Target, a bacterial phage gp6-like head-tail connector protein: MDELLKEFKARMKIYHSSEDDNLKMILAASKEEIQSLVGMFDLTEYPRGKELIFERGRYAYNDQLEYFYPNFQESILNISIDLMSAGEDNGN

Starting binder, a nanobody numbered sequentially along its chain: EVQLQESGGGLVQAGGSLRLSCAASGSISSYSVMGWYRQAPGKQREVVAVIVTGIGAKYVDSVKGRFTISRDNAKNTVYLQMNSLKPEDTAVYYCNVPPLGGRSAREWGKGTLVTVSS

The predicted pose of the binder on its target:
């Protein structure tokens, strides 16, 4: 979480720590929601999945969460089909 | 323990249609993504389509416009409607869910054979 928070703050250009508790809550909710939606993945193995977690977090931080899902529908579907394919590769 | 059972395969002439069913034993409410795969003789198993609850469906290019995945949550069942079938669609078809965190891929069922004659 601390490394993820550092990365998120850098992406958001937030250089203070006064919102860290709120940002951690946003990131935790984003990670949980995205992985429940597309399946579990290792953030280091699936950079596109991590990007989705950060984008949902950015939308939530800016009070735009209702726009995230329509804007990212194709990304969510593409990641979902890729994870289904990766699971097959790992199985054999 | 959730088990998935495929059905609906058979022999059909090219241009024909079949509808496959994937019935789950137990609750599938924790699975937002479900998909169909196929394995032709001598080929690797490949994903064909996925459906993501509340989001939509995605297809591989070779079946786009001909196949439709759908989900009936009340029946714990996923369907694959296959139209305009071609001989190259001949395969054993399987349904499955993505790997859950810390787990290997789920074991495959027996599948359902689809044979498309020319």
């Amino acid at each position: 979480m601390d490394e993820l928070l550092k990365e998120f703050k850098a992406r958001m250009k937030i250089y203070h720590s006064s919102e860290d508790d709120n940002l951690k809550m946003i990131l935790a909710a984003s990670k949980e929601e995205i992985q429940s939606l597309v399946g579990m993945f290792d953030l280091t193995e699936y950079p596109r999945g991590k990007e989705l977690i950060f984008e949902r977090g950015r939308y939530a931080y800016n009070d735009q969460l209702e726009y995230f899902y329509p804007n990212f529908q194709e990304s969510i579907l593409n990641i979902s089909i890729d994870l289904m394919s990766a699971g097959e590769d790992n199985g054999n | 323990e959730v088990q998935l059972q495929e059905s609906g395969g058979g022999l059909v002439q090219a241009g024909g249609s079949l509808r496959l069913s994937c019935a789950a034993s137990g609750s599938i409410s924790s699975y937002s993504v479900m998909g169909w795969y196929r394995q032709a003789p001598g080929k690797q198993r490949e994903v064909v389509a996925v459906i993501v609850t509340g989001i939509g469906a995605k297809y591989v290019d070779s079946v786009k416009g001909r196949f439709t995945i759908s989900r009936d949550n009340a029946k714990n069942t996923v369907y694959l409607q296959m139209n305009s079938l071609k001989p190259e669609d001949t395969a054993v078809y399987y349904c499955n869910v993505p790997p859950l965190g810390g787990r290997s891929a789920r074991e495959w069922g027996k599948g359902t054979l689809v044979t498309v004659s020319s």

The site was mostly helical, covering target residues Glu33 to Val38 and Tyr69 to Glu88, with a loop at Gly39 and Met40. The binder met it with all three CDR loops and part of its framework. All structures and binding outcomes here were predicted from models, and none was measured. Each step mutated the incumbent, the leading design at the time.

## Step 1

Once Ser32 to Pro (CDR1), Val52 to Asn and Lys58 to Thr (both CDR2) were introduced, the nanobody became a weaker predicted binder. Pro32 lost serine's hydrogen bond to the backbone of target Ser36 and its contact with Leu37. Thr58 still touched target Leu77 and Ile81 but gave up a salt bridge to Glu74 and a hydrogen bond to Asn78. Asn52 traded nonpolar contacts for hydrogen bonds to target Ser80 and the Leu37 backbone, apparently too little compensation.

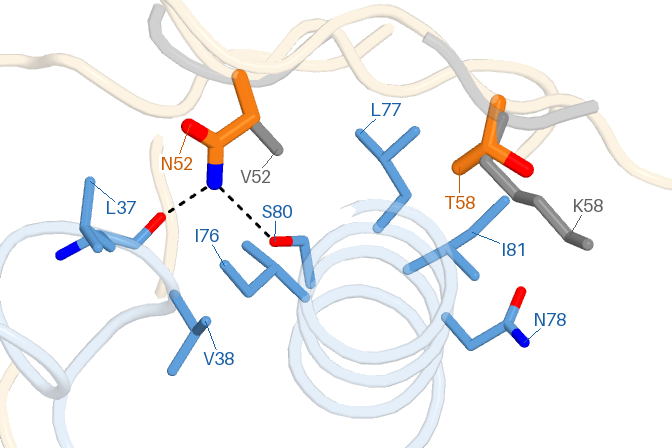
Lys58 to Thr and Val52 to Asn, with old side chains gray, new ones orange and target residues, including Leu37, Leu77 and Ser80, blue. Dashes in these pictures mark polar contacts in a single prediction; the discussion ignores those that don't recur across predictions.

## Step 2

Val52 to Trp, Tyr59 to Leu (CDR2) and Asn96 to Leu (CDR3) made the binder far inferior to the incumbent in predicted binding. No reliable complex emerged. Val52 had rested against target Leu37 and Leu77, where tryptophan may have been too bulky, while the other two positions had only grazed Ile81 and Met84.

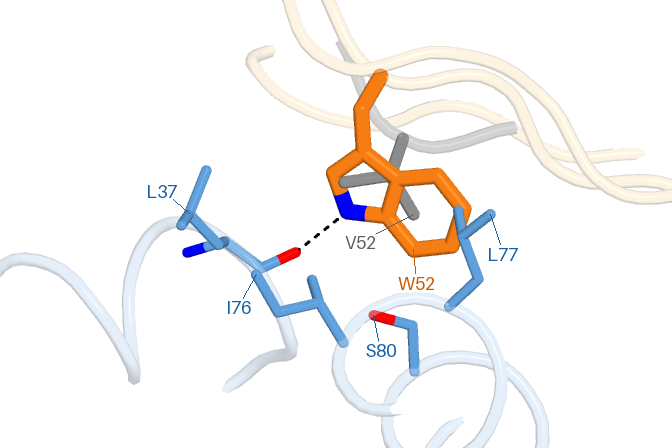
Val52 to Trp beside target Leu37, Leu77 and Ser80.

## Step 3

Carrying Ser32 to Gly, Val52 to Gly and Ile55 to Leu (CDR2), the binder formed a much weaker predicted interaction than the incumbent. Its placement was uncertain. The glycines removed two side chains that had touched target Leu37, and leucine reshaped the one lying against Gln73, Ile76 and Leu77.

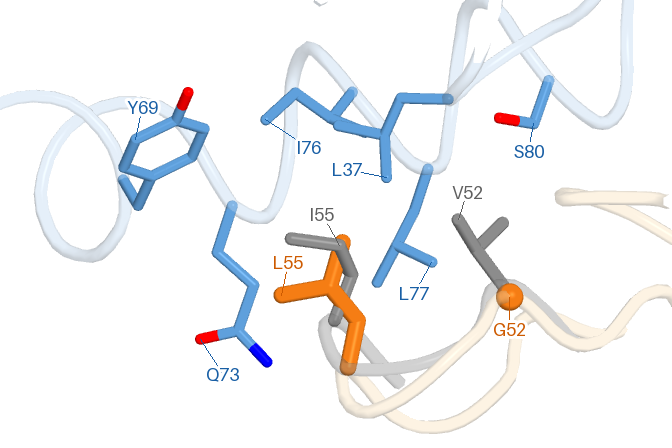
Ile55 to Leu and Val52 to Gly, overlaid on the earlier pose near target Leu37, Ile76 and Leu77.

## Step 4

With Ile55 to Arg alone, the nanobody was predicted to become a far weaker binder. The model could not dock it convincingly. A long, charged side chain probably suited the nonpolar surface of target Ile76 and Leu77 poorly.

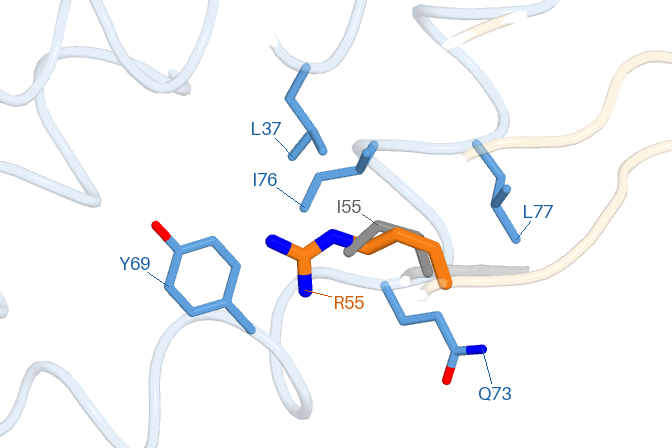
Ile55 to Arg, overlaid on the earlier pose near target Gln73, Ile76 and Leu77.

## Step 5

Val50 to Leu (CDR2) left the binder far inferior to the incumbent in modelled binding, with no dependable pose. Valine had sat against target Ile81 and Met84. Leucine is just as nonpolar but longer and differently branched, suggesting a close steric fit here.

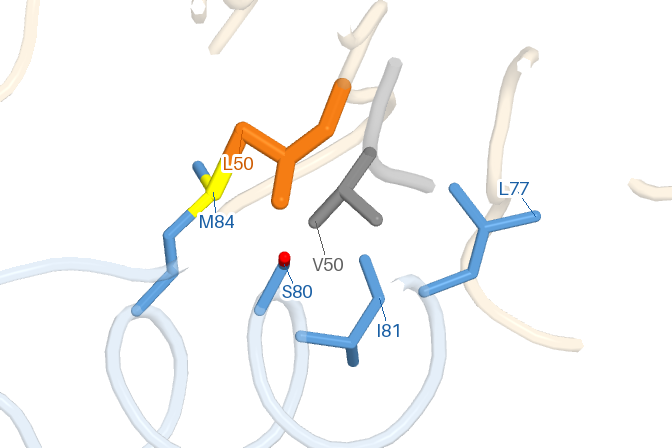
Val50 to Leu beside target Ile81 and Met84.

## Step 6

Carrying Ile55 to Ser, the binder formed a much weaker computed interaction than the incumbent. The pose was again unresolved. With both small serine and large arginine faring badly, target Ile76 and Leu77 appeared to need a hydrophobic partner.

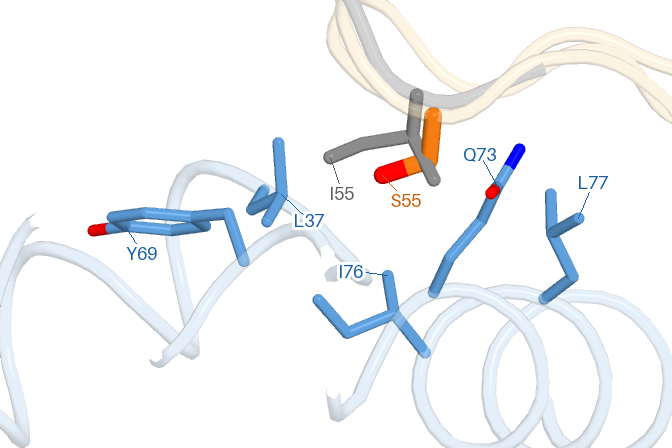
Ile55 to Ser, overlaid on the earlier pose near target Gln73, Ile76 and Leu77.

## Step 7

Once Gly101 to Tyr (CDR3) was introduced, the binder was predicted to be neither tighter nor weaker. Glycine had only brushed target Met40, whereas tyrosine lay against Glu32, Gln35 and Met40, and binder Val47 reached target Ser85. The extra contacts brought no clear benefit, and the mutation was not kept.

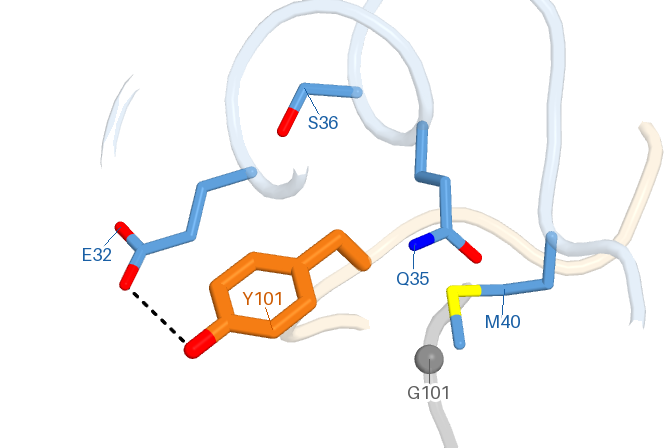
Gly101 to Tyr near target Glu32, Gln35 and Met40, with the old binder overlaid on the new pose.

## Step 8

Val52 to Tyr, Ile55 to Phe and Gly101 to Tyr made the binder far inferior to the incumbent in predicted binding. No credible complex formed. Since Tyr101 alone had been neutral, the two CDR2 rings were the likelier cause, perhaps by crowding target Leu37 and Leu77.

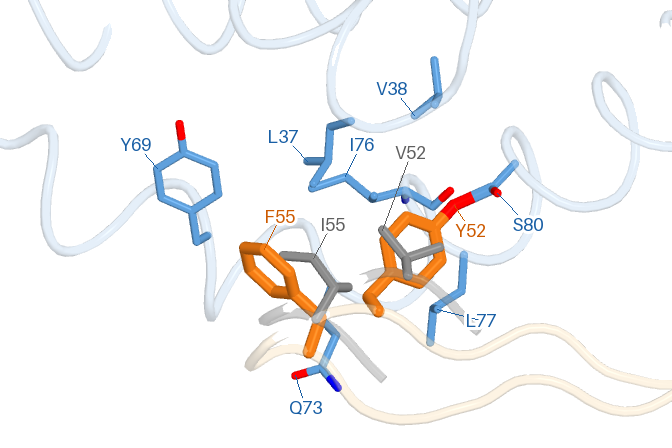
Ile55 to Phe and Val52 to Tyr beside target Leu37, Ile76 and Leu77.

## Step 9

Carrying Ser32 to His, Val52 to Leu, Lys58 to Gln and Pro98 to Lys (CDR3), the binder had a much weaker predicted interaction than the incumbent. It could not be placed reliably. Gln58 lacked the charge to pair with target Glu74, and Lys98 put a charge where proline had met target Met84, but no single cause could be separated.

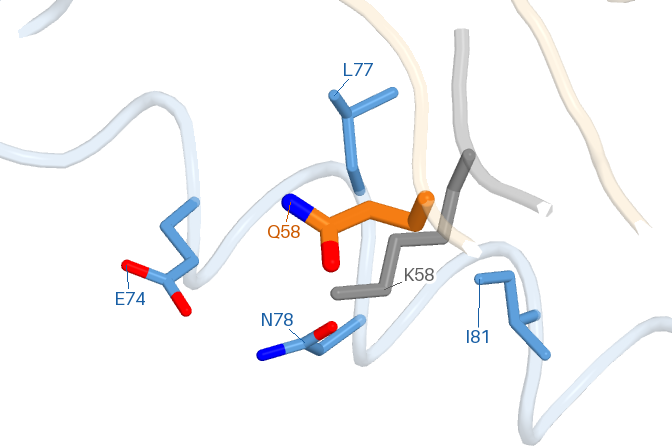
Lys58 to Gln beside target Glu74, Leu77 and Asn78.

## Step 10

Once Val50 to Leu, Asn96 to Asp and Pro98 to Phe were introduced, the nanobody became a far weaker predicted binder. All three positions had bordered target Met84, and no trustworthy pose remained. Leu50 alone had done as much, so little could be learned about the other two.

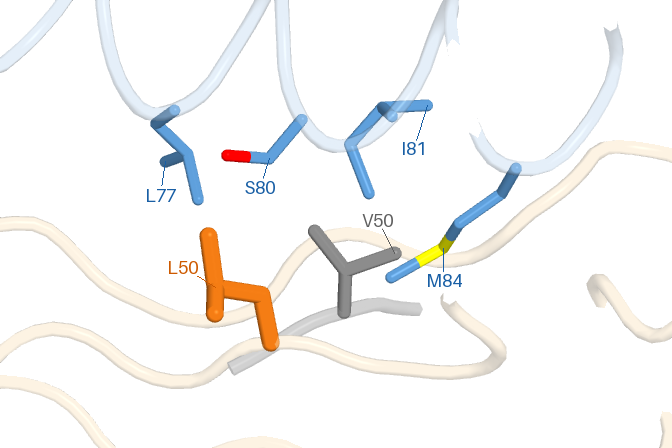
Val50 to Leu beside target Ser80, Ile81 and Met84.

## Step 11

Val33 to Ile (CDR1), Val52 to Gly, Ile55 to Val and Lys58 to Glu made the binder far inferior to the incumbent in computed binding. Its docking was uncertain. Gly52 and Val55 offered less nonpolar surface to target Leu77, and Glu58 may have repelled target Glu74, lysine's former partner.

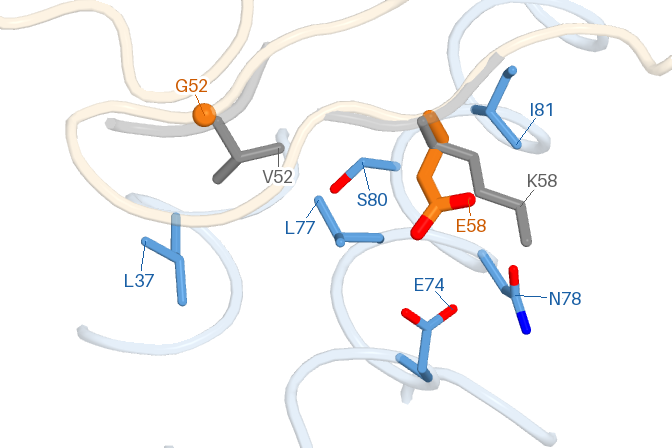
Lys58 to Glu and Val52 to Gly, overlaid on the earlier pose near target Leu37, Glu74 and Leu77.

## Step 12

Carrying Pro98 to Leu, the binder formed a weaker predicted interaction than the incumbent. Leucine kept the contact with target Met84, and binder Leu100 gained one with target Ser36. These contacts did not account for the decline.

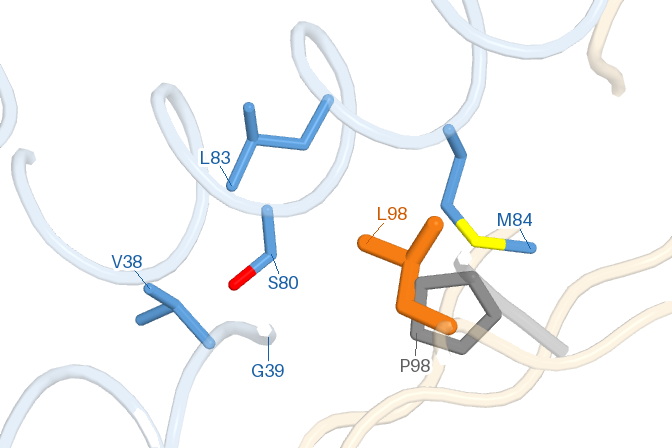
Pro98 to Leu beside target Gly39 and Met84.

## Step 13

With Ser32 to Arg, Val52 to Ile, Ile55 to Glu and Gly56 to Pro (CDR2), the nanobody became a far weaker predicted binder. The model settled on no convincing complex. Glu55 put a charge by target Ile76 and Leu77, a plausible cause given steps 4 and 6, though Pro56 could also have distorted the loop.

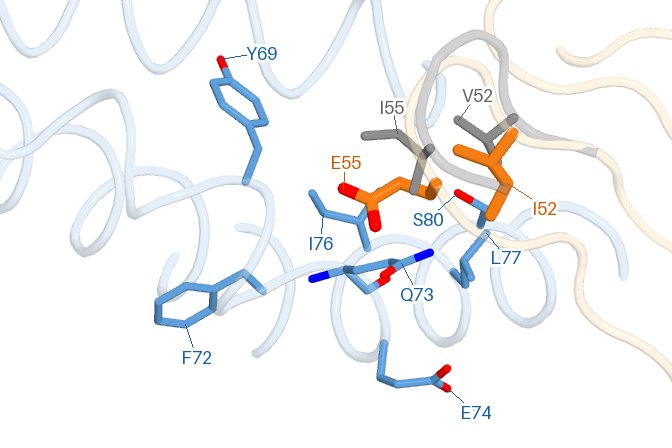
Ile55 to Glu and Val52 to Ile, overlaid on the earlier pose near target Gln73, Ile76 and Leu77.

## Step 14

Arg103 to Gly (CDR3) made the binder superior to the incumbent in predicted binding, and it was carried forward. Neither residue touched the target consistently, so the effect was probably indirect, perhaps through loop flexibility. Binder Pro98 gained target Gly39 and Val47 gained Ser85, while in CDR1, Ser32 loosened from target Ser36 and Leu37, and Val33 from Met84.

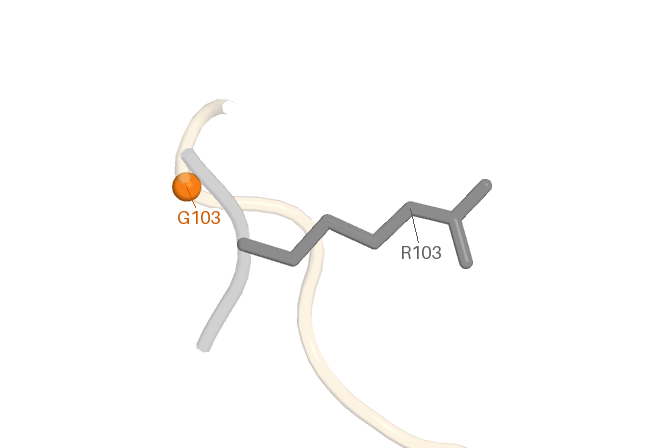
Arg103 to Gly, with no target residue near enough to be drawn.

## Step 15

Carrying Pro98 to Leu on this new background, the binder formed a much weaker predicted interaction than the incumbent. Leucine kept target Met84 but lost Gly39, although the CDR1 contacts shed in step 14 returned. Proline's rigidity may have helped position CDR3 on both backgrounds tested so far.

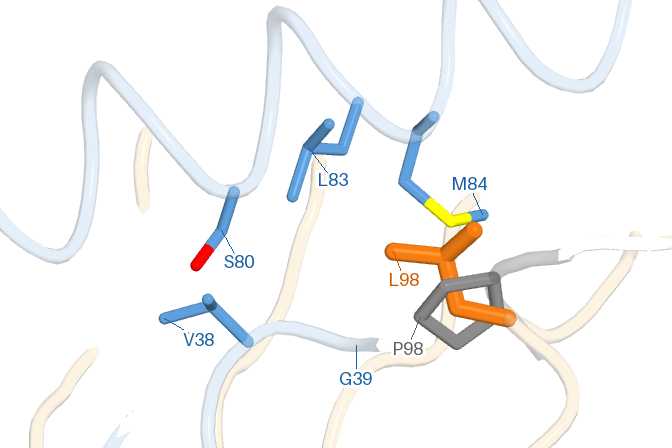
Pro98 to Leu near target Val38, Gly39 and Met84.

## Step 16

Once Ser32 to Arg, Val33 to Asn and Pro98 to Leu were introduced, the nanobody became a tighter predicted binder and the new incumbent. Ser32 and Val33 had been only loosely engaged. Arg32 now formed a salt bridge with target Glu33, hydrogen-bonded to Ser36 and lay against Leu37, while Asn33 hydrogen-bonded to target Ser80 and the Leu37 backbone.

Leu98 touched target Gly39 but not Met84, which binder Arg106 picked up, and binder Val47 lost target Ile81. Since Leu98 alone had been harmful, the gain probably depended on one or both CDR1 mutations.

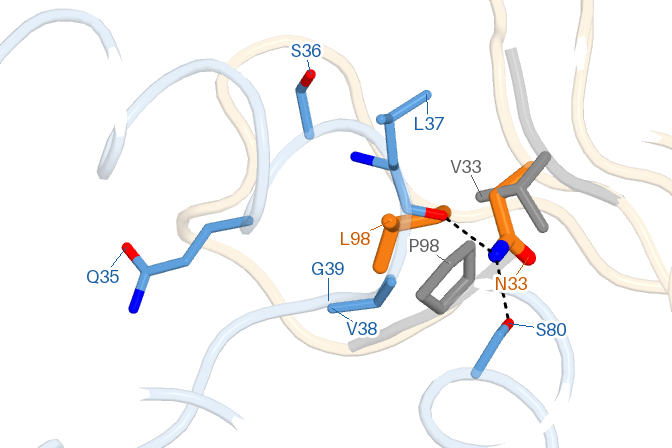
Pro98 to Leu and Val33 to Asn near target Leu37, Gly39 and Ser80, with the old binder overlaid on the new pose.

## Step 17

Tyr59 to Val, with Pro99 to Val, Leu100 to Pro and Ser104 to Asn in CDR3, made the binder superior to the incumbent in predicted binding, and all four were kept. None of the old residues had held a stable contact, and only Asn104 gained any, resting against target Met40 and hydrogen-bonding to its backbone. Binder Ile55 also reached target Leu37 and Tyr69, and Lys58 settled against Asn78. The longer amide side chain at 104 may have helped, but it was not tested alone.

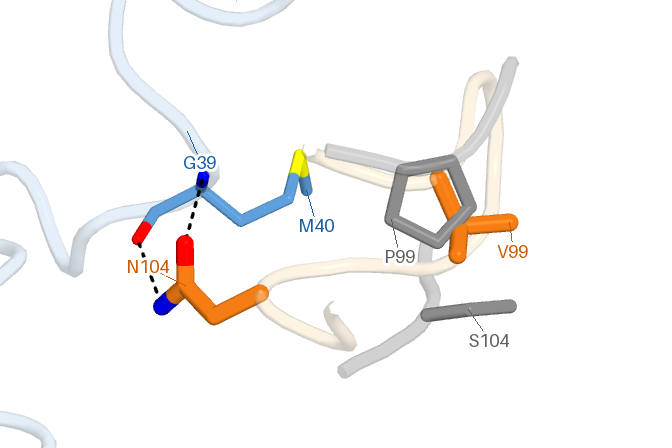
Ser104 to Asn and Pro99 to Val near target Gly39 and Met40, with the old binder overlaid on the new pose.

## Step 18

Carrying Gly35 to Pro (CDR1), Val52 to Trp, Ile55 to Met and Gly103 to Asp, the binder formed a much weaker predicted interaction than the incumbent. Met55 lost target Leu37 and Leu77, and Asp103 gave up glycine's faint contact with the target loop. Pro35 pressed against target Met84, while binder Tyr37 lost its hydrogen bond to that residue's backbone. Trp52 kept valine's contacts and added a hydrogen bond to the Leu37 backbone, evidently without offsetting the losses.

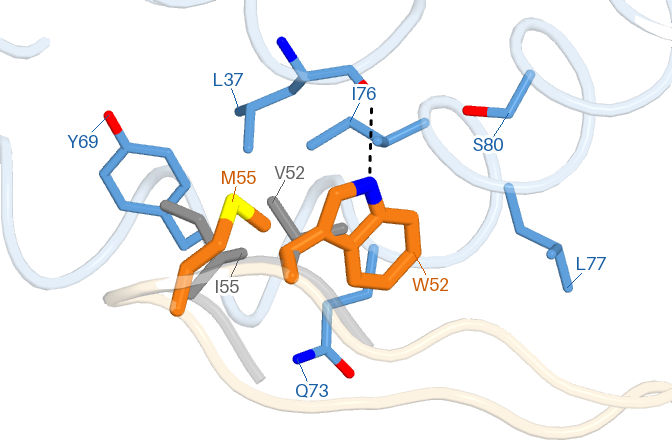
Ile55 to Met and Val52 to Trp near target Leu37, Tyr69 and Leu77, with the old binder overlaid on the new pose.

## The resulting design

The best design combined the mutations of steps 14, 16 and 17. It had a confidently modelled interface and was predicted to bind far better than the starting nanobody.

Final sequence: EVQLQESGGGLVQAGGSLRLSCAASGSISSYRNMGWYRQAPGKQREVVAVIVTGIGAKVVDSVKGRFTISRDNAKNTVYLQMNSLKPEDTAVYYCNVLVPGGGNAREWGKGTLVTVSS

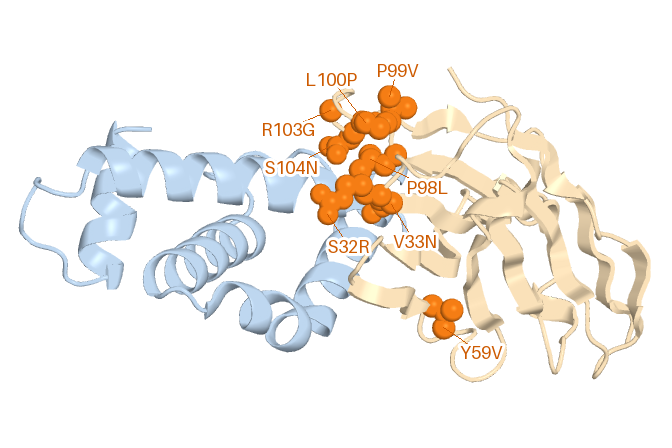
The final complex, with the target pale blue, the binder pale orange and side chains that differ from the start as orange spheres.

The predictions favored compact, branched hydrophobic side chains against the target's nonpolar strip: binder Val50 against Ile81 and Met84, Val52 against Leu37 and Leu77, and Ile55 against Leu37, Tyr69, Ile76 and Leu77. Lys58 lay across target Leu77 and Ile81 with a hydrogen bond to Asn78. In the framework, Tyr37 hydrogen-bonded to the target's Met84 backbone and Arg45 paired with Glu88.

Around this core, the favored designs added polar partners: Arg32 for target Glu33 and Ser36, Asn33 for Ser80 and the Leu37 backbone, and Asn104 for the Met40 backbone. Glycine was preferred to arginine at binder position 103.

The models argued against lengthening Val50, putting a polar or charged residue at 55, or introducing Leu98 without the CDR1 mutations. Every variant that replaced Val52 or Lys58 also fared worse, though neither was mutated alone.